Scientist: The target is the ribosomal processing cysteine protease Prp: MIHIMIAVDTDGNLRSLKAEGHSMSAAKGSNIICAAVSAQLRSVVRVLQNGIGLKSLVSADRDGLLELSVETEDGENRWLTGVTDVLLAGLIEIERENPRECSIKLVKIE

The starting nanobody, numbered sequentially along its chain, is: QVQLQESGGGLVQPGGSLRLSCAASGTDISSNSMGWYRQAPGKERELVASIIGGIVILYAESVEGRFTISRDNVKNTLYLQMNSLKPEDTAMYYCRDRYDGSWGQGTQVTVSS

Here is the predicted structure of the unmutated complex.
């Protein structure tokens, strides 16, 4: 089962993400879900690492743990809002269709 | 220009209900990410509920099960049904077009006995 914790600020914008789970290790049937989650996360990470006005830190290991943090340099960033919305929409739909393979926990930080 | 007008706030007793409305113009709420936010005195504004991309609904944990976001695409109006209201729900409530970044003027909700 893939566990994803997503922390958003009070405006609903991404601040951190932690994704982990043994389902990322090639179980039958779960390979498709792991691939969908991995593709979503890699795209978001790649965009954020090159995002103007953002500071991001990414840590990934071989055990299927991914950690990401992001901060805006100058207040509100509506570009980050768009990225956050795509990420949330994609992952929540995957969880809705595959609740035994993917779990999303959304938390707010101040 | 996106213009948002909230209404439906008021004074209500704990356990009561209110339905907030947000009339929108200059944006198509059926496809945009729309959200309800609130700001209590002395606190930062916080997200309460949103419809992401017009499809995916998200609630703050503090209101899940009590509040329901919805929309009427014909009237281009966003709603927030608030049930089982608590004193901690007292705040100015705003709607927002998350893509444009526009805010409404707000509607006050006061929950007190």
């Amino acid at each position: 089962m893939i566990h994803i914790m997503i922390a958003v600020d009070t405006d609903g914008n991404l601040r951190s993400l932690k994704a982990e789970g043994h389902s990322m290790s090639a179980a039958k049937g779960s390979n498709i879900i792991c691939a969908a989650v991995s593709a979503q996360l890699r795209s978001v990470v790649r965009v954020l690492q090159n995002g103007i006005g953002l500071k991001s830190l990414v840590s990934a290991d071989r055990d299927g743990l991914l950690e990401l943090s992001v901060e805006t340099e100058d207040g509100e960033n509506r570009w980050l809002t768009g990225v956050t919305d795509v990420l949330l929409a994609g992952l929540i739909e995957i969880e809705r269709e595959n609740p035994r393979e993917c779990s999303i926990k959304l938390v707010k930080i101040e | 220009q996106v213009q948002l007008q909230e209404s439906g706030g008021g004074l209500v007793q704990p356990g009561g209900s209110l339905r907030l409305s947000c009339a929108a113009s200059g944006t198509d709420i059926s496809s945009n990410s729309m959200g309800w936010y609130r700001q209590a005195p002395g606190k930062e504004r916080e997200l309460v509920a949103s419809i992401i991309g017009g499809i995916v609904i998200l609630y703050a944990e503090s209101v899940e099960g009590r509040f329901t976001i919805s929309r009427d695409n014909v009237k281009n109006t966003l709603y927030l049904q608030m049930n089982s209201l608590k004193p901690e729900d007292t705040a100015m409530y705003y709607c927002r077009d998350r893509y444009d970044g526009s805010w409404g003027q707000g509607t006050q909700v006061t929950v007190s006995s």

Colleague: The structures and binding effects here are model predictions, so experiments might show something different.

Scientist: The first candidate combines V56I and R98K. The binder's Val56, in CDR2, rests on target Ala89 and Ile92. Its Arg98, in CDR3, hydrogen-bonds to the target's Asp11 and Gly12 backbone, touches Thr81 and forms a salt bridge with Asp85. Better, worse or a tie?

Colleague: Worse, by prediction, with no reliable binding pose. Lysine keeps the charge but may not reproduce arginine's spread of hydrogen bonds, though either mutation could be responsible.

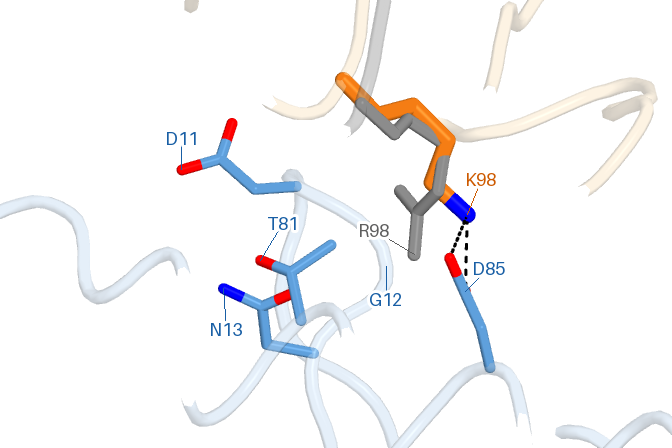
R98K is shown near target Asp11, Gly12, Thr81 and Asp85, with the old side chain gray, the new one orange and target residues blue. In every panel, a dashed line is a polar contact in that particular model; the text counts only contacts that most of the models share.

Scientist: Does replacing those same two residues with tyrosine, V56Y and R98Y, favour binding?

Colleague: It is predicted to disfavour binding, and the pose is again uncertain. Tyrosine cannot form the salt bridge to target Asp85, and extra bulk at binder position 56 may also matter.

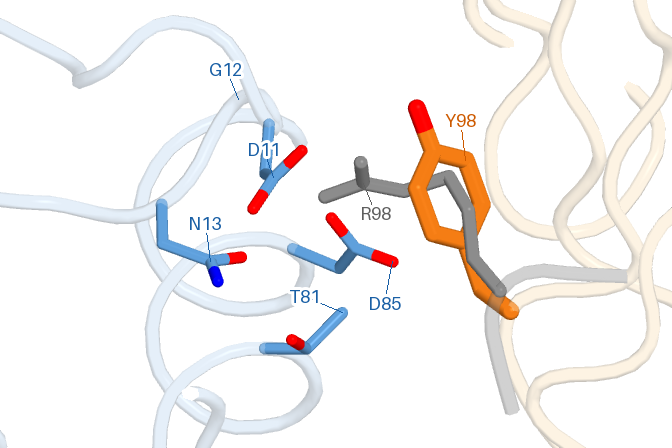
R98Y is laid onto the earlier pose near target Asp11, Gly12, Thr81 and Asp85.

Scientist: Next, R98L comes with Y99E, at a CDR3 tyrosine that grazes target Arg78 and Asp85. Is affinity gained or lost?

Colleague: Predicted affinity is lost, and no dependable pose emerges. Removing a positive charge and adding a negative one probably suits this acidic patch poorly.

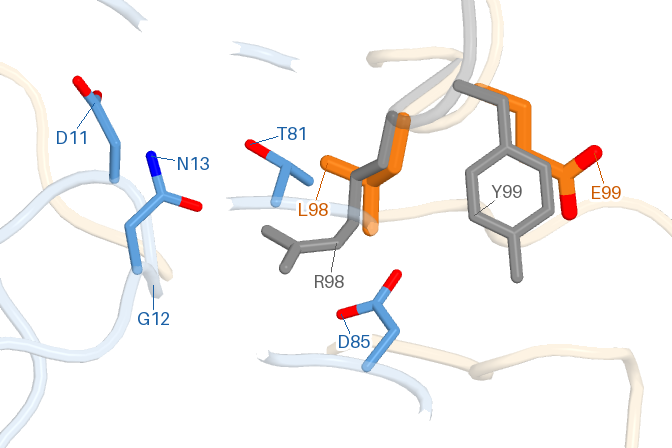
R98L and Y99E are laid onto the earlier pose near target Asp11, Thr81 and Asp85.

Scientist: Gly101 in CDR3 only brushes target Arg78. What happens with G101Y?

Colleague: Modelled binding stays about the same, so the starting design remains the template. The tyrosine lies against target Glu76 and Arg78 and hydrogen-bonds to the latter's backbone. Binder Asp100 loses its own bond to that arginine, so gains and losses may cancel.

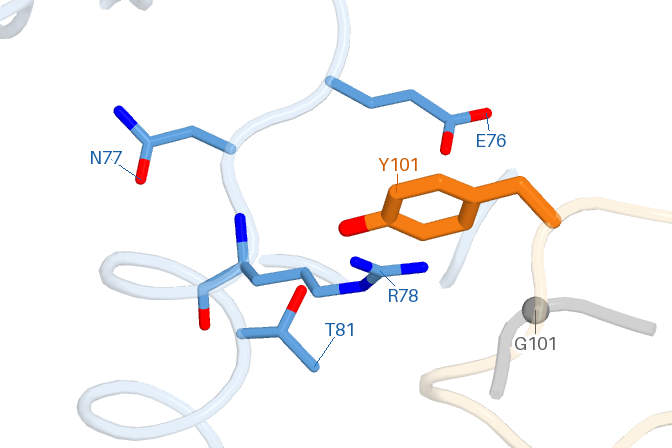
G101Y is shown near target Glu76, Arg78 and Thr81, with the old binder laid onto the new pose.

Scientist: Asn32 in CDR1 has no lasting contact with the target. Does N32S make the binder less effective?

Colleague: No, it is predicted to be more effective, and N32S enters the template. Serine makes no lasting contact either, while binder Ile52 and Val56 lose their packing on target Leu88 and Ile92, respectively. The contacts don't explain the gain.

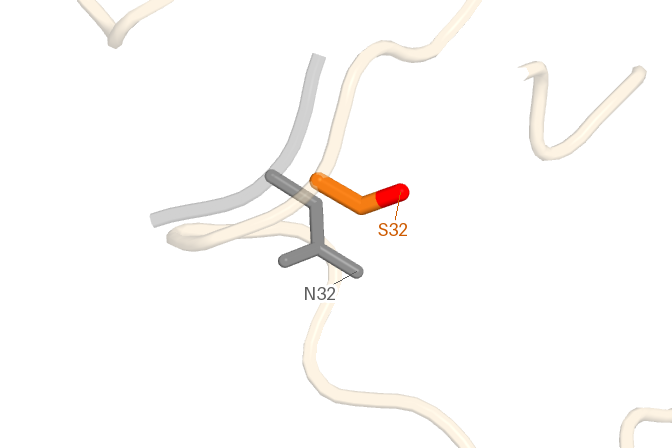
N32S is shown with no target residue close enough to draw.

Scientist: Asp100 in CDR3 hydrogen-bonds through its backbone to target Arg78. How does D100G rate?

Colleague: Worse than the template, in the prediction. Glycine makes no stable contact, and although some packing appears elsewhere, binder Ser33 loses its hydrogen bond to target Asp85. A more flexible loop may be the cause.

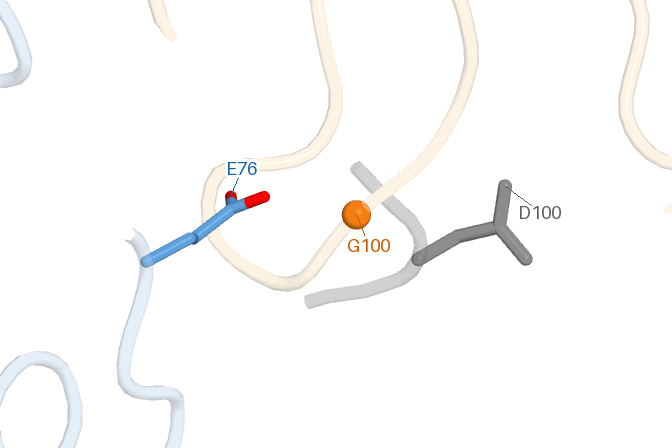
D100G is shown near target Glu76, with the old binder laid onto the new pose.

Scientist: Ser31 in CDR1 has no steady partner, while Ile52 in CDR2 leans on target Asp85. Do S31I and I52V together favour binding?

Colleague: They are predicted neither to favour nor to disfavour it, and aren't kept. Binder Ile31 finds no partner and Val52 still reaches target Asp85, which fits the tie.

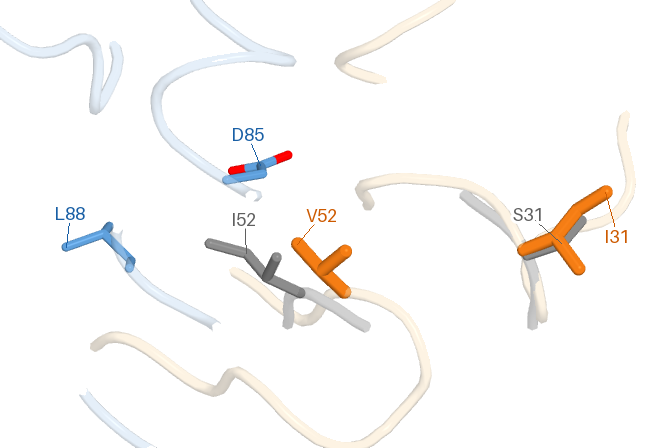
I52V and S31I are shown with target Asp85 and Leu88.

Scientist: Arg96 in CDR3 forms a salt bridge with target Glu76 but sits near the target's positive Arg78. Does R96Y gain or lose affinity?

Colleague: It loses a great deal of predicted affinity and has no reliable pose. The salt bridge seems worth more than any relief from charge repulsion.

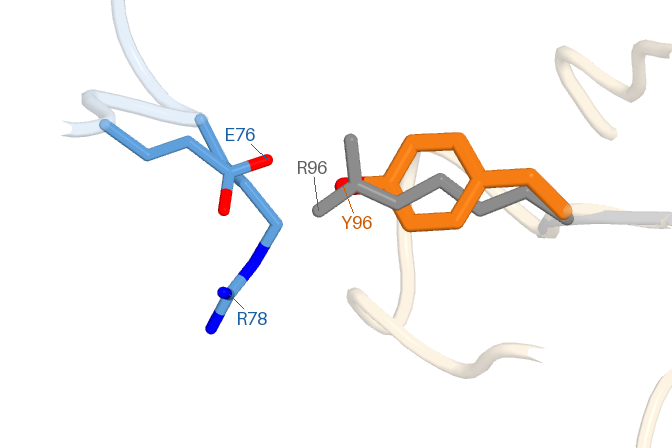
R96Y is laid onto the earlier pose near target Glu76 and Arg78.

Scientist: What happens with I57L plus D100G? Ile57 in CDR2 has no consistent contact, and binder Asp100 has that backbone bond to target Arg78.

Colleague: Predicted binding increases greatly, and both mutations join the template. Leu57 nestles against Asp85, Leu88 and Ala89 on a target helix, while binder Gly100 only skims target Arg78. Since D100G alone does worse on the same template, leucine probably drives the gain, perhaps because branching farther from the backbone fits this surface better.

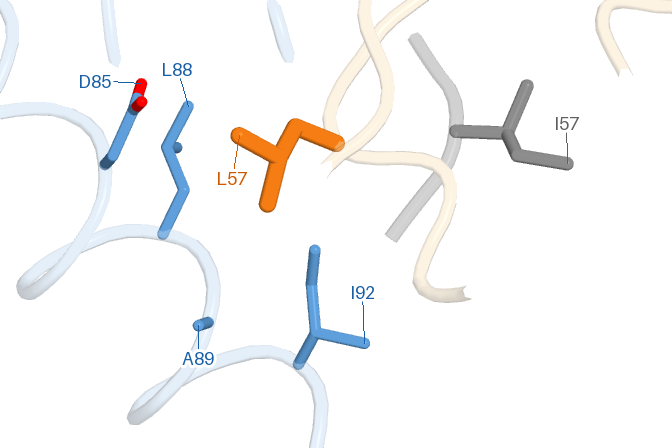
I57L is shown with target Asp85, Leu88, Ala89 and Ile92.

Scientist: Binder Val56 now hardly reaches target Ile92. Does V56P make the binder less effective?

Colleague: No, about equally effective in the model, and it isn't kept. Proline is just as marginal a contact, and the contacts gained elsewhere bring no clear benefit.

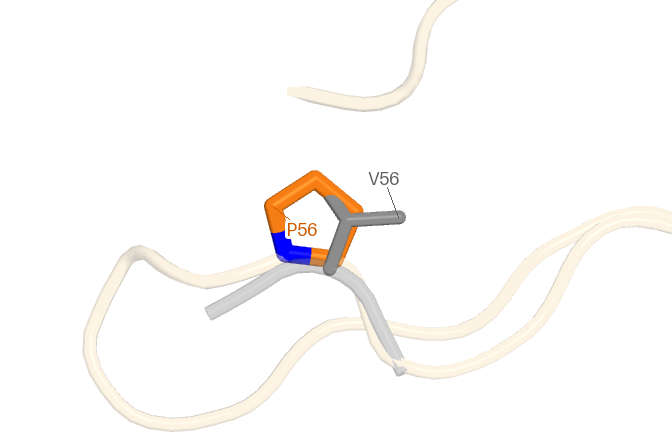
V56P is shown with no target residue near enough to draw.

Scientist: Binder Arg96 now pairs with target Asp11 and Glu76, while Arg98 holds the target's Asp11 backbone, Thr81 and Asp85. Is R96N with R98Q better, worse or a tie?

Colleague: Far worse, by prediction, with no trustworthy pose. Neutral amides can hydrogen-bond, but presumably cannot replace the salt bridges. The two effects can't be separated here.

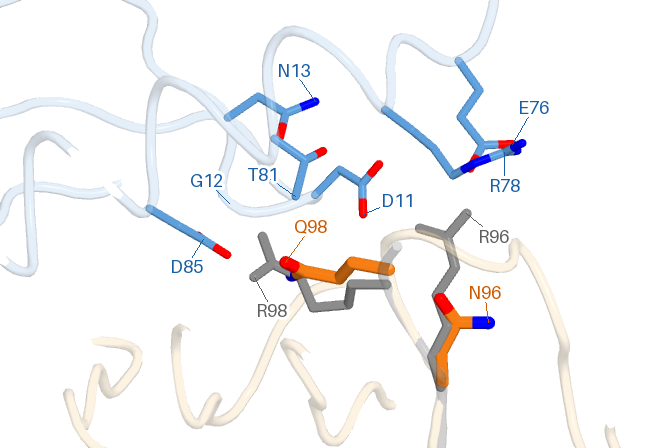
R98Q and R96N are laid onto the earlier pose near target Asp11, Glu76, Thr81 and Asp85.

Scientist: Ser33 in CDR1 hydrogen-bonds to target Asp85. Does S33T favour binding?

Colleague: It disfavours binding in the model. Threonine loses the bond and scarcely meets that aspartate, and binder Tyr99 stops packing there too. The added methyl group may keep the hydroxyl from lining up.

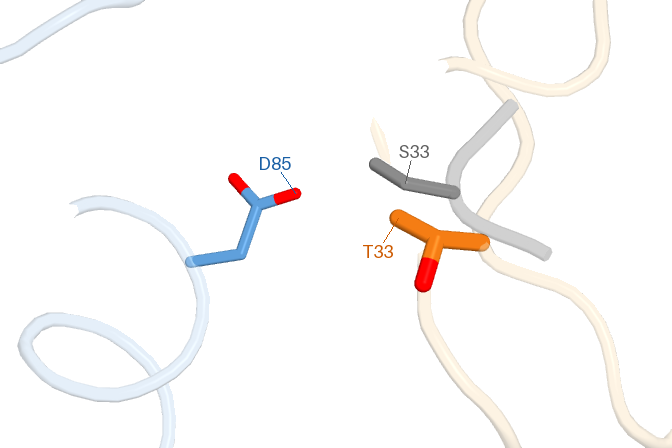
S33T is shown with target Asp85.

Scientist: Does S33R, replacing that same serine, gain or lose affinity?

Colleague: Computed affinity falls sharply. The arginine forms a salt bridge with target Asp85 and bonds to the Asp11 and Gly12 backbone, but in a different pose. It may compete with binder Arg98 for that site, so attractive contacts alone can mislead.

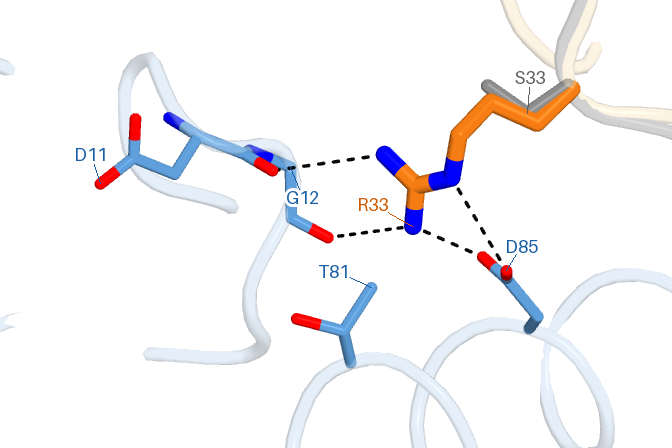
S33R is shown near target Asp11, Gly12 and Asp85, with the old binder laid onto the new pose.

Scientist: Binder Ile52 now only grazes target Asp85. What happens with I52A?

Colleague: Predicted binding increases, and I52A joins the template. Alanine touches that aspartate just as lightly, but binder Leu58 gains packing on target Gly12 and Leu88. A smaller side chain may let its neighbours settle closer, even though binder Glu46 ends up near the target's similarly charged Glu110.

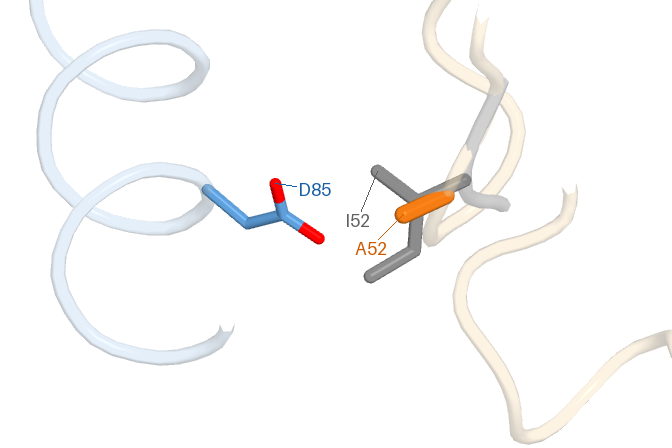
I52A is shown with target Asp85.

Scientist: Binder Arg98 still engages target Asp11, Thr81 and Asp85. Does R98N alone make the binder less effective?

Colleague: Yes, it is expected to be less effective. Asparagine merely brushes target Arg78 and Thr81, and binder Tyr37 and Arg96 lose their bonds to target Asp11. This suggests that the long, charged side chain also supports neighbouring contacts.

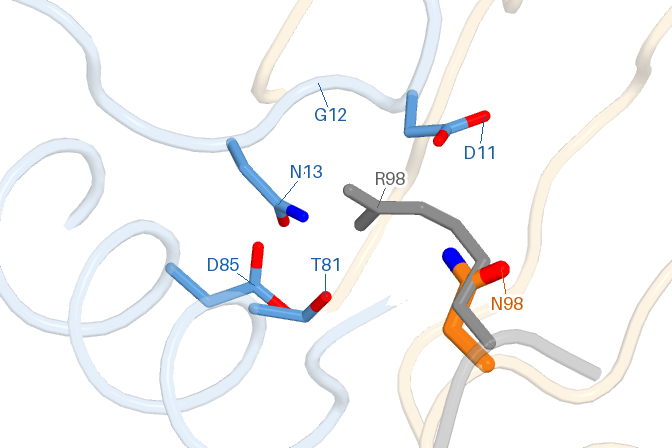
R98N is shown with target Asp11, Gly12, Thr81 and Asp85.

Scientist: Binder Leu57 sits against target Asp85, Leu88 and Ala89, while Gly100 skims target Arg78. How does L57W with G100A rate?

Colleague: It is predicted to be worse. Binder Trp57 makes no steady contact, and Ala100 still only skims the target. Tryptophan is probably too large for leucine's place, although the alanine may contribute.

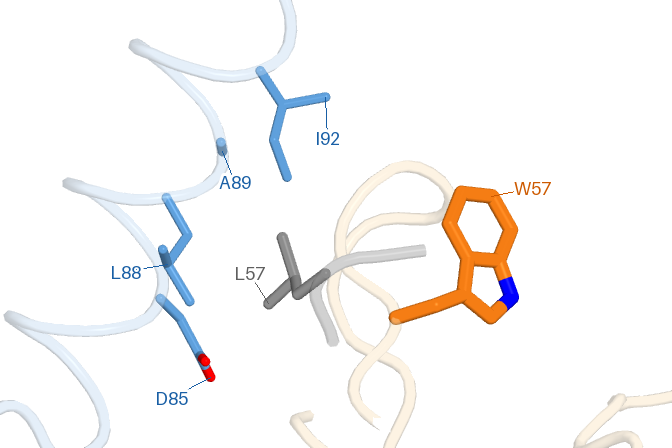
L57W is shown with target Asp85, Leu88, Ala89 and Ile92.

Scientist: Binder Arg96 bridges to target Asp11 and Glu76. Binder Tyr99 now lies across target Thr81, Gly82 and Asp85, hydrogen-bonding to that aspartate and, through its own backbone, to target Arg78. Do R96K and Y99R favour binding?

Colleague: They strongly disfavour it in the prediction. Lys96 hardly reaches target Glu76, and Arg99 keeps only the backbone bond. Positive charge alone seems insufficient without the shape to fit, though the loss can't be assigned to one mutation.

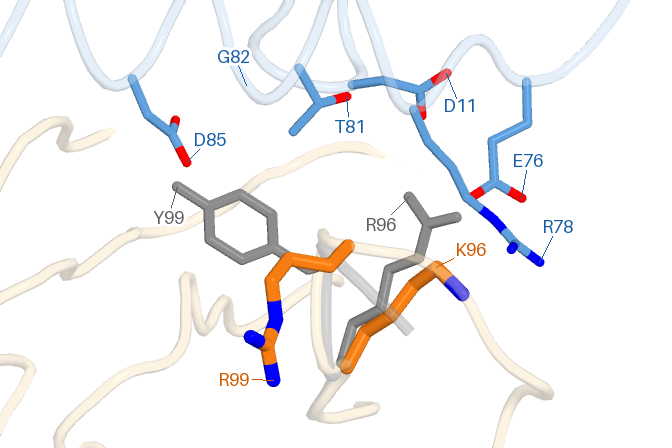
Y99R and R96K are shown with target Asp11, Glu76, Arg78, Thr81, Gly82 and Asp85.

Scientist: And R98F, replacing the arginine that meets target Asp11, Thr81 and Asp85: is affinity gained or lost?

Colleague: Much predicted affinity is lost, and the pose becomes uncertain. Phenylalanine's side chain offers neither charge nor hydrogen bonds, which likely leaves this polar site unsatisfied.

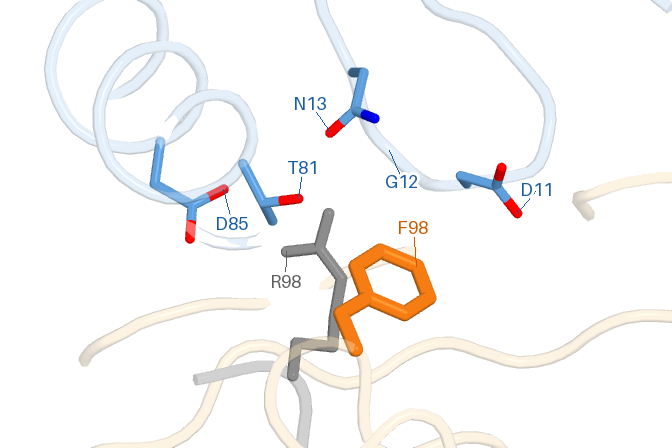
R98F is laid onto the earlier pose near target Asp11, Gly12, Thr81 and Asp85.

Scientist: Which design is best overall?

Colleague: The one carrying N32S, I52A, I57L and D100G. It is predicted to bind far better than the start, with a confidently modelled interface: QVQLQESGGGLVQPGGSLRLSCAASGTDISSSSMGWYRQAPGKERELVASIAGGIVLLYAESVEGRFTISRDNVKNTLYLQMNSLKPEDTAMYYCRDRYGGSWGQGTQVTVSS

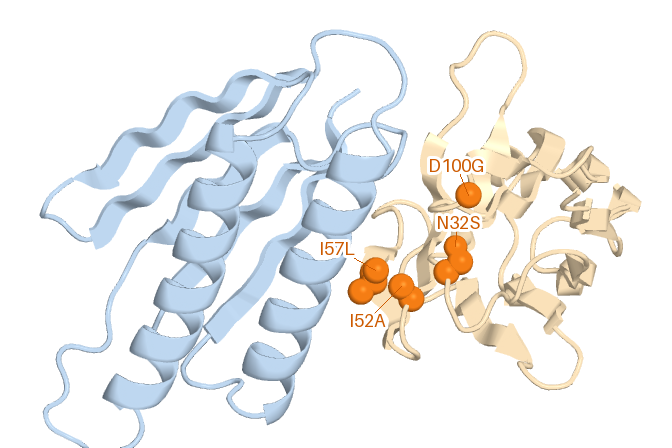
The final complex is shown with the target pale blue, the binder pale orange and the side chains changed by N32S, I52A, I57L and D100G as orange spheres.

Scientist: So what does this target want from a binder?

Colleague: The predictions favour arginines at binder positions 96 and 98, facing the target's acidic Asp11, Glu76 and Asp85. Along the target helix bearing Asp85, they favour a small hydroxyl at Ser33, an aromatic ring that can hydrogen-bond at Tyr99, and medium-sized hydrophobic side chains at Leu57 and Leu58, with a small alanine at position 52. The binder's framework also takes part, with Tyr37 bonding to target Asp11 and the Leu47 backbone to target Thr10 and Lys108.

They argue against replacing either arginine or enlarging Ser33, and probably against a bulky ring at position 57. Serine at 32 is favoured for no clear reason, and glycine at 100 is supported only alongside Leu57.